How do you get a nanobody to grip a mostly helical surface where acidic side chains and a few arginines sit among small, nonpolar residues? Burying a charge there costs water, while an alanine or glycine offers little to hold. The target is the HTH-type transcriptional repressor FabR from Dietzia. Nothing here is measured in a lab: the structures are computed, and so is each effect.

Target sequence: MADGKSRAEKKRHTRSLIVAAAREKVATTGYHALAVRETARAAGVVPTGFYRHFESIEDLAIVVAEGTAATLARTVAEMIAEDPILETWPDVIVAAGRSDPHEWPALMRGLLDFDHPAYPVVAGAVSDAHRRIAITLSRMPELEGRSPDDVDALADIVVYDLMRTAIAAARGDGDADMECRHRLSAILC

Starting nanobody: QVQLQESGGGLVQPGGSLRLSCAASGSTIEDHNVGWYRQAPGKQREPVAISLGDRRTAYAEPVKGRFTISRDNAQNKVYLQMNSLKPEDTAVYYCWLWQFGSAKLSWGQGTQVTVSS

Backbone model:
């Protein structure tokens, strides 16, 4: 046989194309712009073919949001595994931003689309990131004199700077790591 | 596997109150993010209230000051107290849970709230 792909392999490939098209649309236009016909066309299927993979456009939106949440969680896990924080975090963040140009913009779009069913996924991921970073910051000797409320506020700032830096890197900003390092030094020292 | 079951919906006159309850099983709600969405006929689901694992809360603008989300970690339940109800609040209300660490969202089956004179 010249073609080695099975029906299951073709179905998984088609599903991945649908998800990728949706992620790009979310990154550029937001969650409310997702539509079955447009997403199906971008993946090379007719609209009835979409329903072989997803029950609704909202189910697809949730899958896209879960992908962005997983990317944030993985990036934060990589950051907090590293010592020292100021020397390594900007590099981890920039690498994450460059790995997929649509994941980080799509994550940020989810935070802006607070009236969309995807929002609890994105908000949850950001809340989880905040808690992990706050725990890490609370253990820094440089912050020992800070109140718990101050540490929580600093963690919130770091989470949003993480997203800002990853998006800048995704867009090809060559200064993203240097600017991130400067901002982190300014607020944590 | 997390399962969520809503209750407390029903028919109420404008200006009335209802208290929705959501019972969780298969996971504790403690340390996880929980919330409520609603879906009116012919519309997309929209957020109502969120309670984060650190107990911070947020509300959609149309319900601020009228609705209150709360938790009972010991009974593993989430509540939505709805006061000063309006016809515009008519919808199916869904409880949701976001599991910390697993990055997984679970939804309940929904409970109908109808506000009519």
């Amino acid at each position: 046989m010249a073609d080695g792909k099975s029906r299951a392999e073709k179905k998984r490939h088609t599903r991945s194309l649908i998800v990728a098209a949706a992620r790009e649309k979310v990154a550029t236009t937001g969650y409310h712009a997702l539509a079955v016909r447009e997403t199906a066309r971008a993946a090379g299927v007719v609209p009835t073919g979409f329903y072989r993979h997803f029950e609704s456009i909202e189910d697809l939106a949730i899958v896209v949001a879960e992908g962005t949440a997983a990317t944030l969680a993985r990036t934060v896990a990589e950051m907090i595994a590293e010592d020292p924080i100021l020397e390594t975090w900007p590099d981890v963040i920039v690498a994450a931003g460059r790995s997929d140009p649509h994941e980080w913009p799509a994550l940020m779009r989810g935070l802006l689309d607070f009236d969309h069913p995807a929002y609890p996924v994105v908000a949850g991921a950001v809340s989880d990131a905040h808690r992990r970073i706050a725990i890490t910051l609370s253990r820094m000797p440089e912050l020992e004199g800070r109140s718990p409320d101050d540490v929580d506020a600093l963690a919130d700032i770091v989470v949003y700077d993480l997203m800002r830096t990853a998006i800048a890197a995704a867009r090809g900003d060559g200064d993203a790591d240097m600017e991130c390092r400067h901002r982190l030094s300014a607020i944590l020292c | 596997q997390v399962q969520l079951q809503e209750s407390g919906g029903g028919l109420v006159q404008p200006g009335g109150s209802l208290r929705l309850s959501c019972a969780a099983s298969g996971s504790t709600i403690e340390d996880h993010n929980v919330g409520w969405y609603r879906q009116a006929p012919g519309k997309q689901r929209e957020p109502v209230a969120i309670s984060l694992g650190d107990r911070r809360t947020a509300y959609a603008e149309p319900v601020k000051g009228r609705f209150t989300i709360s938790r009972d970690n010991a009974q593993n339940k989430v509540y939505l107290q709805m006061n000063s109800l309006k016809p515009e609040d008519t919808a199916v209300y869904y409880c949701w849970l976001w599991q910390f660490g697993s990055a997984k969202l679970s939804w309940g089956q929904g409970t109908q709230v109808t506000v009519s004179s």

Numbering runs sequentially along each chain, not by an antibody scheme. Every replacement is in the binder, and each mutant is made from, and compared with, the best design so far. At first that is the starting nanobody, which has no reliable placement on the target.

The first mutant pairs D31F in CDR1 with L52A in CDR2, and predicted binding is weaker. It trades a charge for an aromatic ring and shortens a hydrophobic side chain, but neither version docks convincingly, so contacts cannot explain the drop.

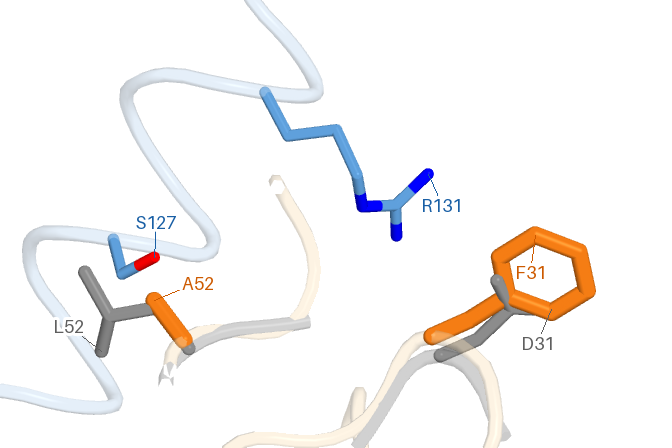
D31F and L52A near target S127 and R131, with old side chains gray, new ones orange and target residues blue. These views use one predicted model apiece and draw its polar contacts as dashes; the discussion ignores those that don't recur across predictions.

D31N with L52P is predicted to bind worse. Asparagine removes the charge and proline constrains the backbone, yet the placement remains too uncertain to blame either.

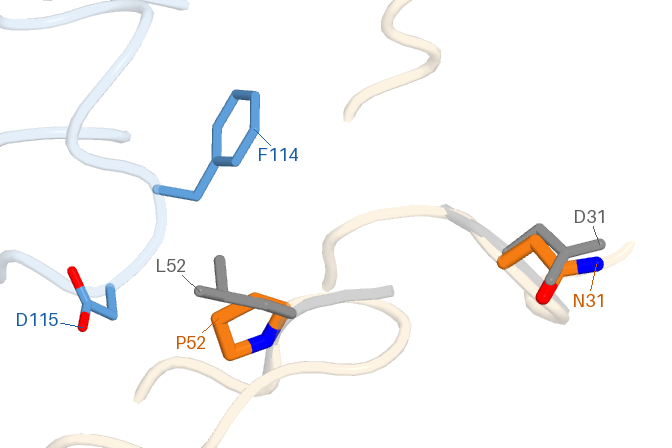
D31N and L52P near target F114 and D115, with the old binder laid onto the new pose.

In CDR3, F100R is expected to reduce affinity. A cation might seem suited to an acid-rich site, but it yields no trustworthy binding mode.

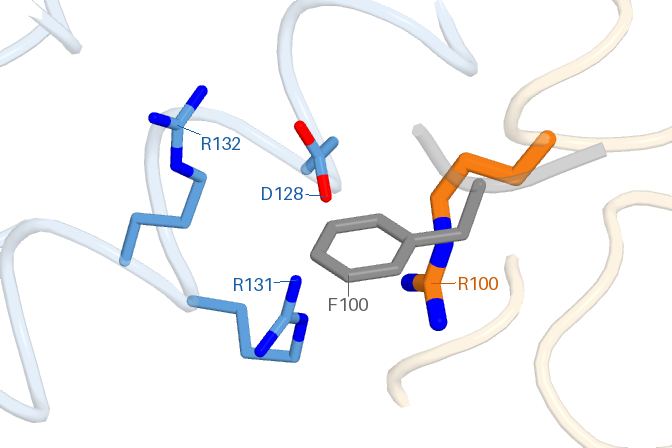
F100R near target D128, R131 and R132.

With Q99K and F100E, predicted affinity falls. This pair of opposite charges also leaves the interface undefined, so the starting nanobody stays.

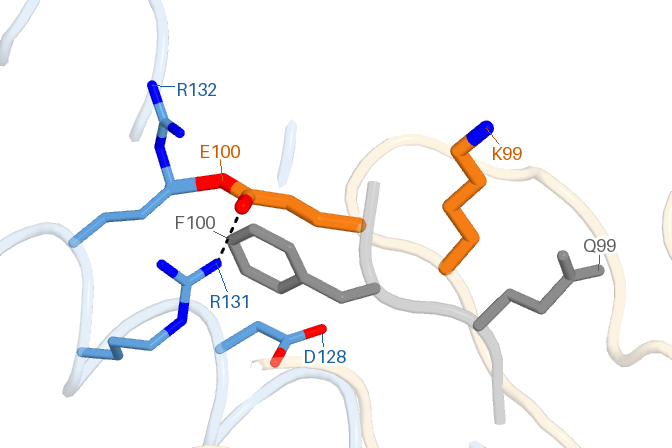
Q99K and F100E near target D128, R131 and R132.

Combining A58Q in CDR2 with S102R in CDR3 is predicted to improve binding greatly. The nanobody now settles on the target, and its Q58 hydrogen-bonds to target Y119, which alanine's methyl group could not do. Binder R102 has no consistent partner, though it could favor the acidic surface from a distance. The credit cannot be divided, and both replacements are carried forward.

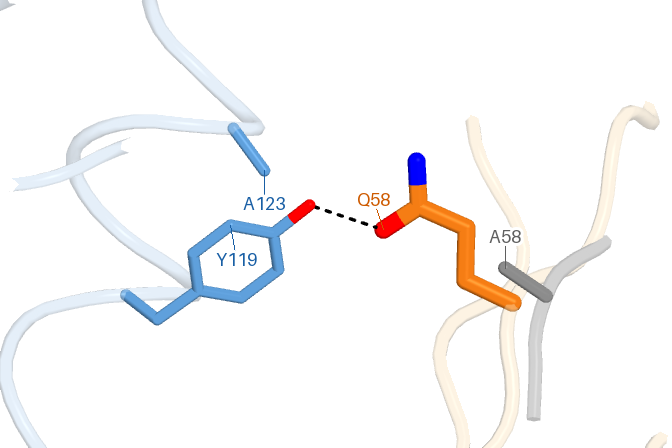
A58Q near target Y119 and A123.

R56L, in CDR2, is predicted to impair binding. The arginine grazes target H130 and D156, whereas leucine makes no lasting contact. Elsewhere, binder L52 and R55 gain packing on target A123 and H130, binder W98 swaps its hydrogen bond to target D128 for packing, and binder W107 leaves target I62. A long, positive side chain probably suits the neighborhood of D156 better, and arginine stays.

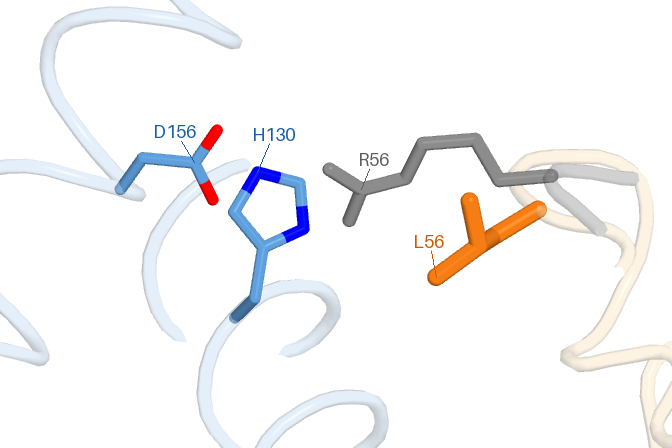
R56L near target H130 and D156.

For D31G together with W98Y, predicted binding is stronger. Binder position 31 gives up a backbone hydrogen bond to target R131. In CDR3, the tryptophan lies against target A69, V121 and G124 and hydrogen-bonds to D128, while the tyrosine rests on V121, G124 and A125. The smaller ring may fit this stretch of helix more comfortably, but the contacts hardly explain the gain, since binder N33, I50 and F100 also lose interactions. Both replacements are kept.

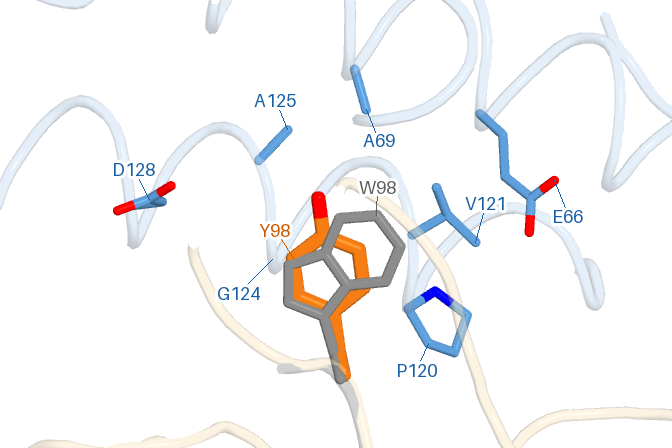
W98Y among target E66, A69, P120, V121, G124, A125 and D128.

The mutant carrying I50W, G101V and L105M is predicted to bind far worse. Beforehand, binder I50 leans on target Y119, the backbone of binder G101 hydrogen-bonds to target D128, and binder L105 covers target P120 and V121. Afterward there is no dependable pose. Added bulk or an altered CDR3 backbone could be responsible, and all three are discarded.

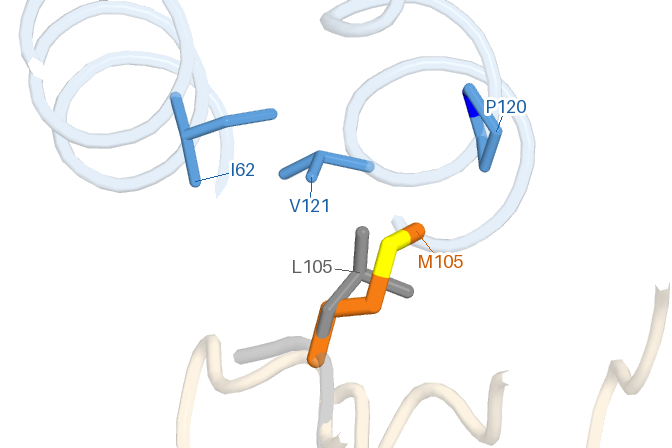
L105M near target I62, P120 and V121, with the mutant laid onto the earlier pose.

Predicted affinity falls sharply with Q58I, W96F and G101N, and the docking again becomes uncertain. Isoleucine cannot make glutamine's hydrogen bond to target Y119, phenylalanine offers target P120 a smaller ring than tryptophan, and asparagine may disturb the backbone bond to target D128. Any of these could contribute.

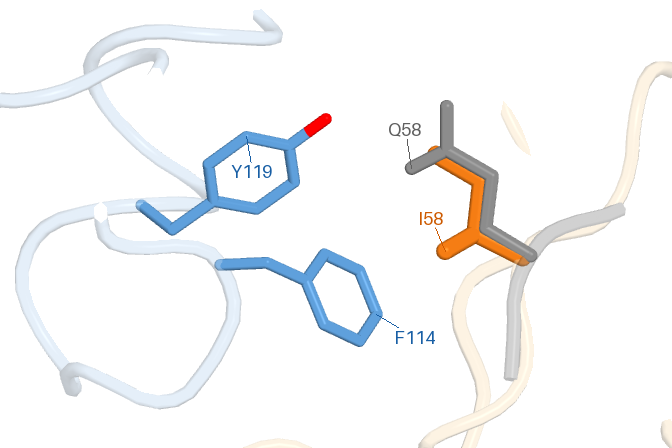
Q58I near target F114 and Y119, with the mutant laid onto the earlier pose.

F100I on its own is expected to reduce affinity greatly. The phenylalanine spreads across target G124, S127, D128 and R131, and with isoleucine the complex is no longer well defined. Both are hydrophobic, so shape is the likelier issue: a side chain that branches next to the backbone may crowd the helix or strain the loop.

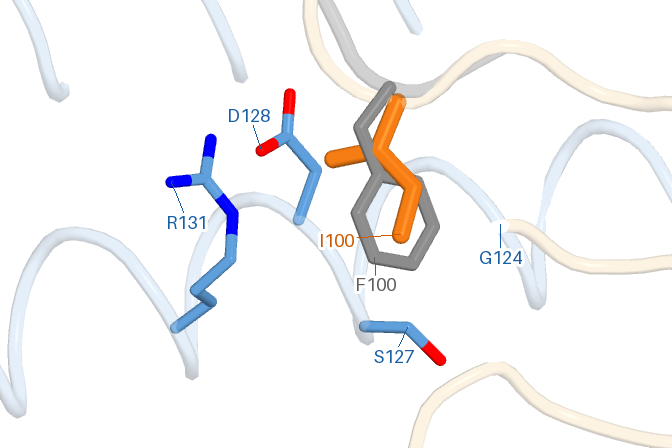
F100I near target G124, S127, D128 and R131, with the mutant laid onto the earlier pose.

When Y59Q is paired with G101S, predicted binding is much weaker, and no credible pose remains. Binder Y59, in CDR2, has no regular target contact to lose, though it may support the nanobody's own structure. Suspicion also falls on position 101, where glycine may help the backbone reach target D128, but no mutant changes it alone.

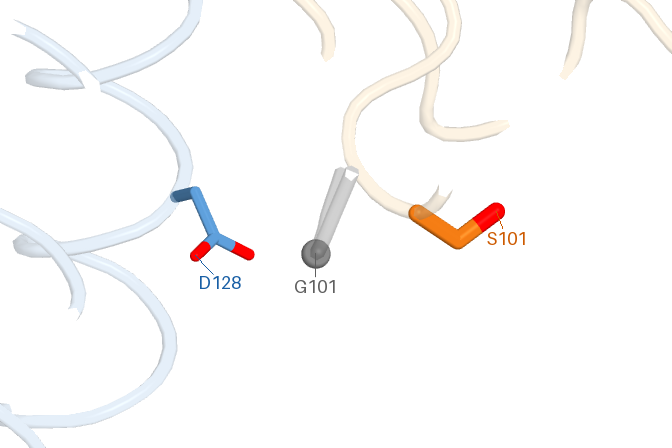
G101S near target D128.

G53D, in CDR2, is expected to enhance affinity. The glycine has no persistent contact, while the aspartate just reaches target R131, and binder framework residue Q44 gains a hydrogen bond to target E58. Charge attraction to the arginine is plausible, but so light a contact leaves room for an effect on loop shape. The aspartate joins the best design so far.

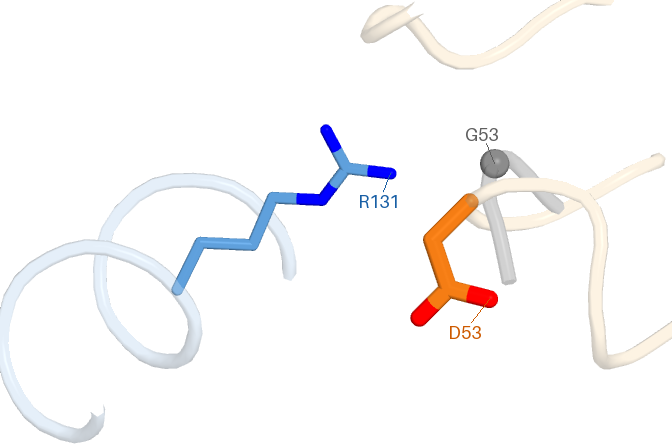
G53D near target R131.

With N33S, F100G and A103V, predicted affinity rises. Binder position 33 exchanges a hydrogen bond to target S127 for glancing contact with A123, G124 and S127. Glycine at binder position 100 only brushes target D128, and neighboring G101 loses its backbone bond to that residue. Valine sits on target A69 and A70, as the alanine does, with more nonpolar surface to offer.

Meanwhile, binder P47 and I50 gain contact with target F114, and binder L52 with target A123. Trimming side chains may let the nanobody reseat itself. All three replacements go forward, so the ring at position 100 is dispensable in this combination.

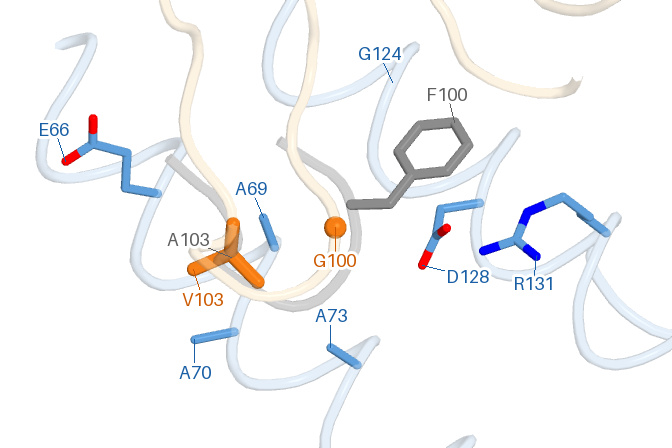
F100G and A103V near target E66, A69, A70, A73, G124, D128 and R131.

D53H plus V103M is predicted to impair binding severely. Where the aspartate only skims target S127 and H130, histidine hydrogen-bonds to S127 and presses against S127 and R131. Methionine extends beyond target A69 and A70 to A73. However, binder P47 and I50 come off target F114, and binder L52 loses its backbone hydrogen bond to target S127. The larger side chains may win local contacts by displacing the rest of the binder.

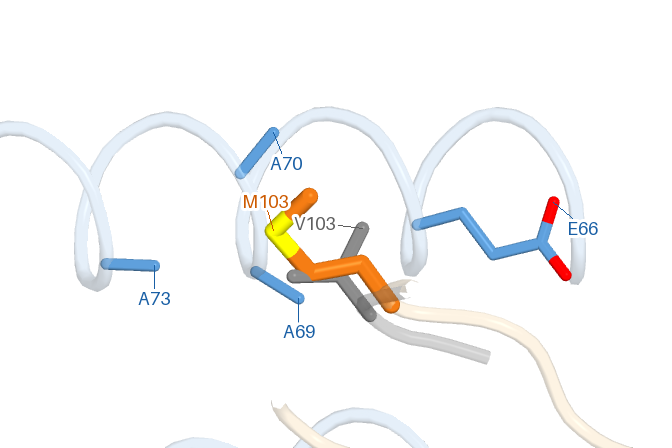
V103M near target E66, A69, A70 and A73.

The mutant with H32N and Q99D is predicted to bind better. The binder's histidine lightly touches target D128 and R131, the asparagine has no stable partner, and neither residue at position 99 engages the target. Binder L105 does gain contact with target I62, suggesting an indirect adjustment of the loops, though the cause is unclear. This becomes the best design so far.

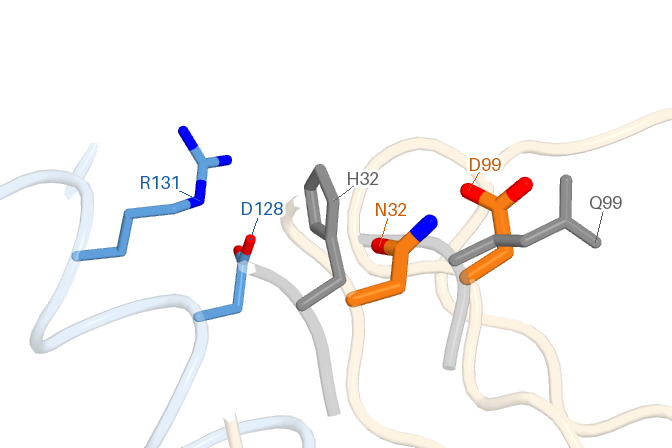
H32N and Q99D near target D128 and R131.

D53P with L105T is expected to reduce affinity substantially. Proline makes fuller contact with target S127 than aspartate, but adjacent binder L52 loses its backbone bond there. Threonine keeps leucine's contact with target V121 and its backbone bond to E66, and adds a side-chain bond to E66, yet no longer reaches I62. Binder I50 gains target P120, while binder Q44 and P47 come away from target P117 and P120, respectively. The new hydrogen bond apparently cannot offset lost nonpolar coverage, a stiffer CDR2, or both.

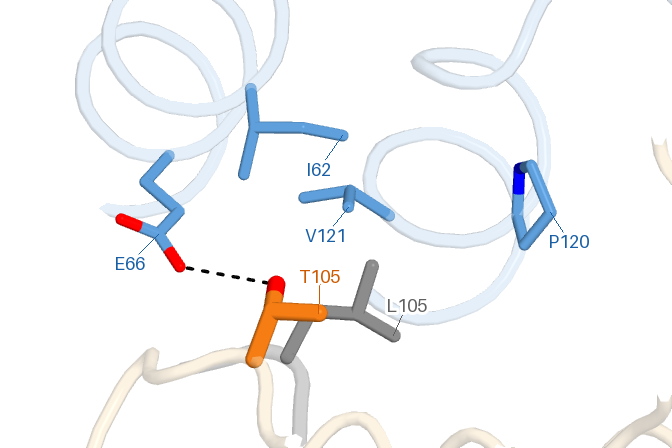
L105T near target I62, E66, P120 and V121.

For D53S with G101D, predicted binding is essentially unchanged. Serine turns a marginal contact with target S127 into hydrogen bonds to S127 and D128, and binder D54 also engages S127. Position 101 loses its faint contact with target R132, binder L52 its backbone bond to target S127, and binder R55 its salt bridges to target D149 and D152. Gains and losses may cancel, and neither replacement is kept.

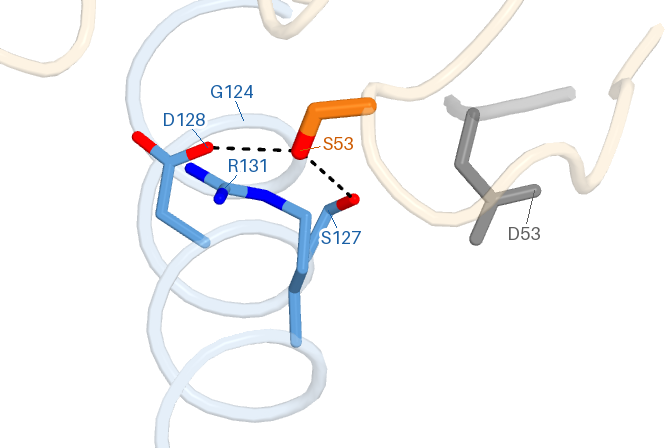
D53S near target G124, S127, D128 and R131.

The best design overall is the mutant that adds H32N and Q99D, and it also carries D31G, N33S, G53D, A58Q, W98Y, F100G, S102R and A103V. Its interface is modelled with confidence, and its predicted binding is far stronger than the starting nanobody's.

Final sequence: QVQLQESGGGLVQPGGSLRLSCAASGSTIEGNSVGWYRQAPGKQREPVAISLDDRRTQYAEPVKGRFTISRDNAQNKVYLQMNSLKPEDTAVYYCWLYDGGRVKLSWGQGTQVTVSS

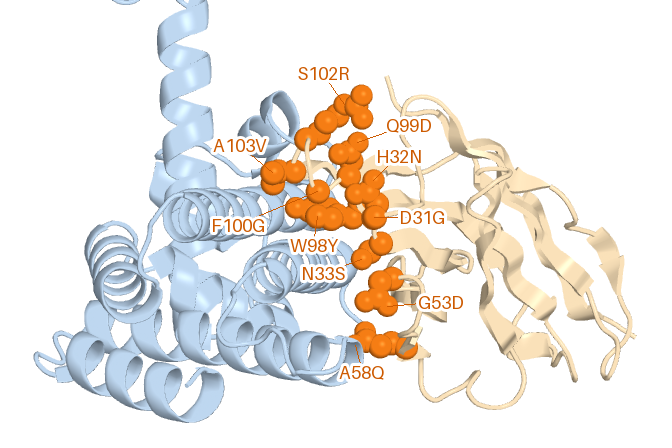
The final complex, with the target pale blue, the binder pale orange and side chains that differ from the start as orange spheres.

For this target, the predictions favor a nonpolar center with polar and charged partners around it. Binder Y37, P47 and W96 surround target P120, and the ring of binder Y98 covers target V121, G124 and A125. Binder L105 and W107 supply hydrophobic surface for target I62, a compact V103 suits target A69 and A70, and binder I50 and L52 rest on target Y119 and A123, respectively.

Around that center, the modelled interface uses binder glutamines at 58 and 44 to hydrogen-bond to target Y119 and E58, and the L52 backbone to bond to target S127. Positive side chains meet the target's acids: R55 with D149 and D152, R56 with D156, and K104 with E66. A small polar residue, aspartate or perhaps serine, suits binder position 53.

The predictions disfavor leucine at binder position 56 and isoleucine at 100. More tentatively, since these are only tested in combinations, they argue against extra bulk at 50 and 103, histidine or proline at 53, and replacing Q58 or L105. New local contacts are not reliably favored when established ones are lost elsewhere.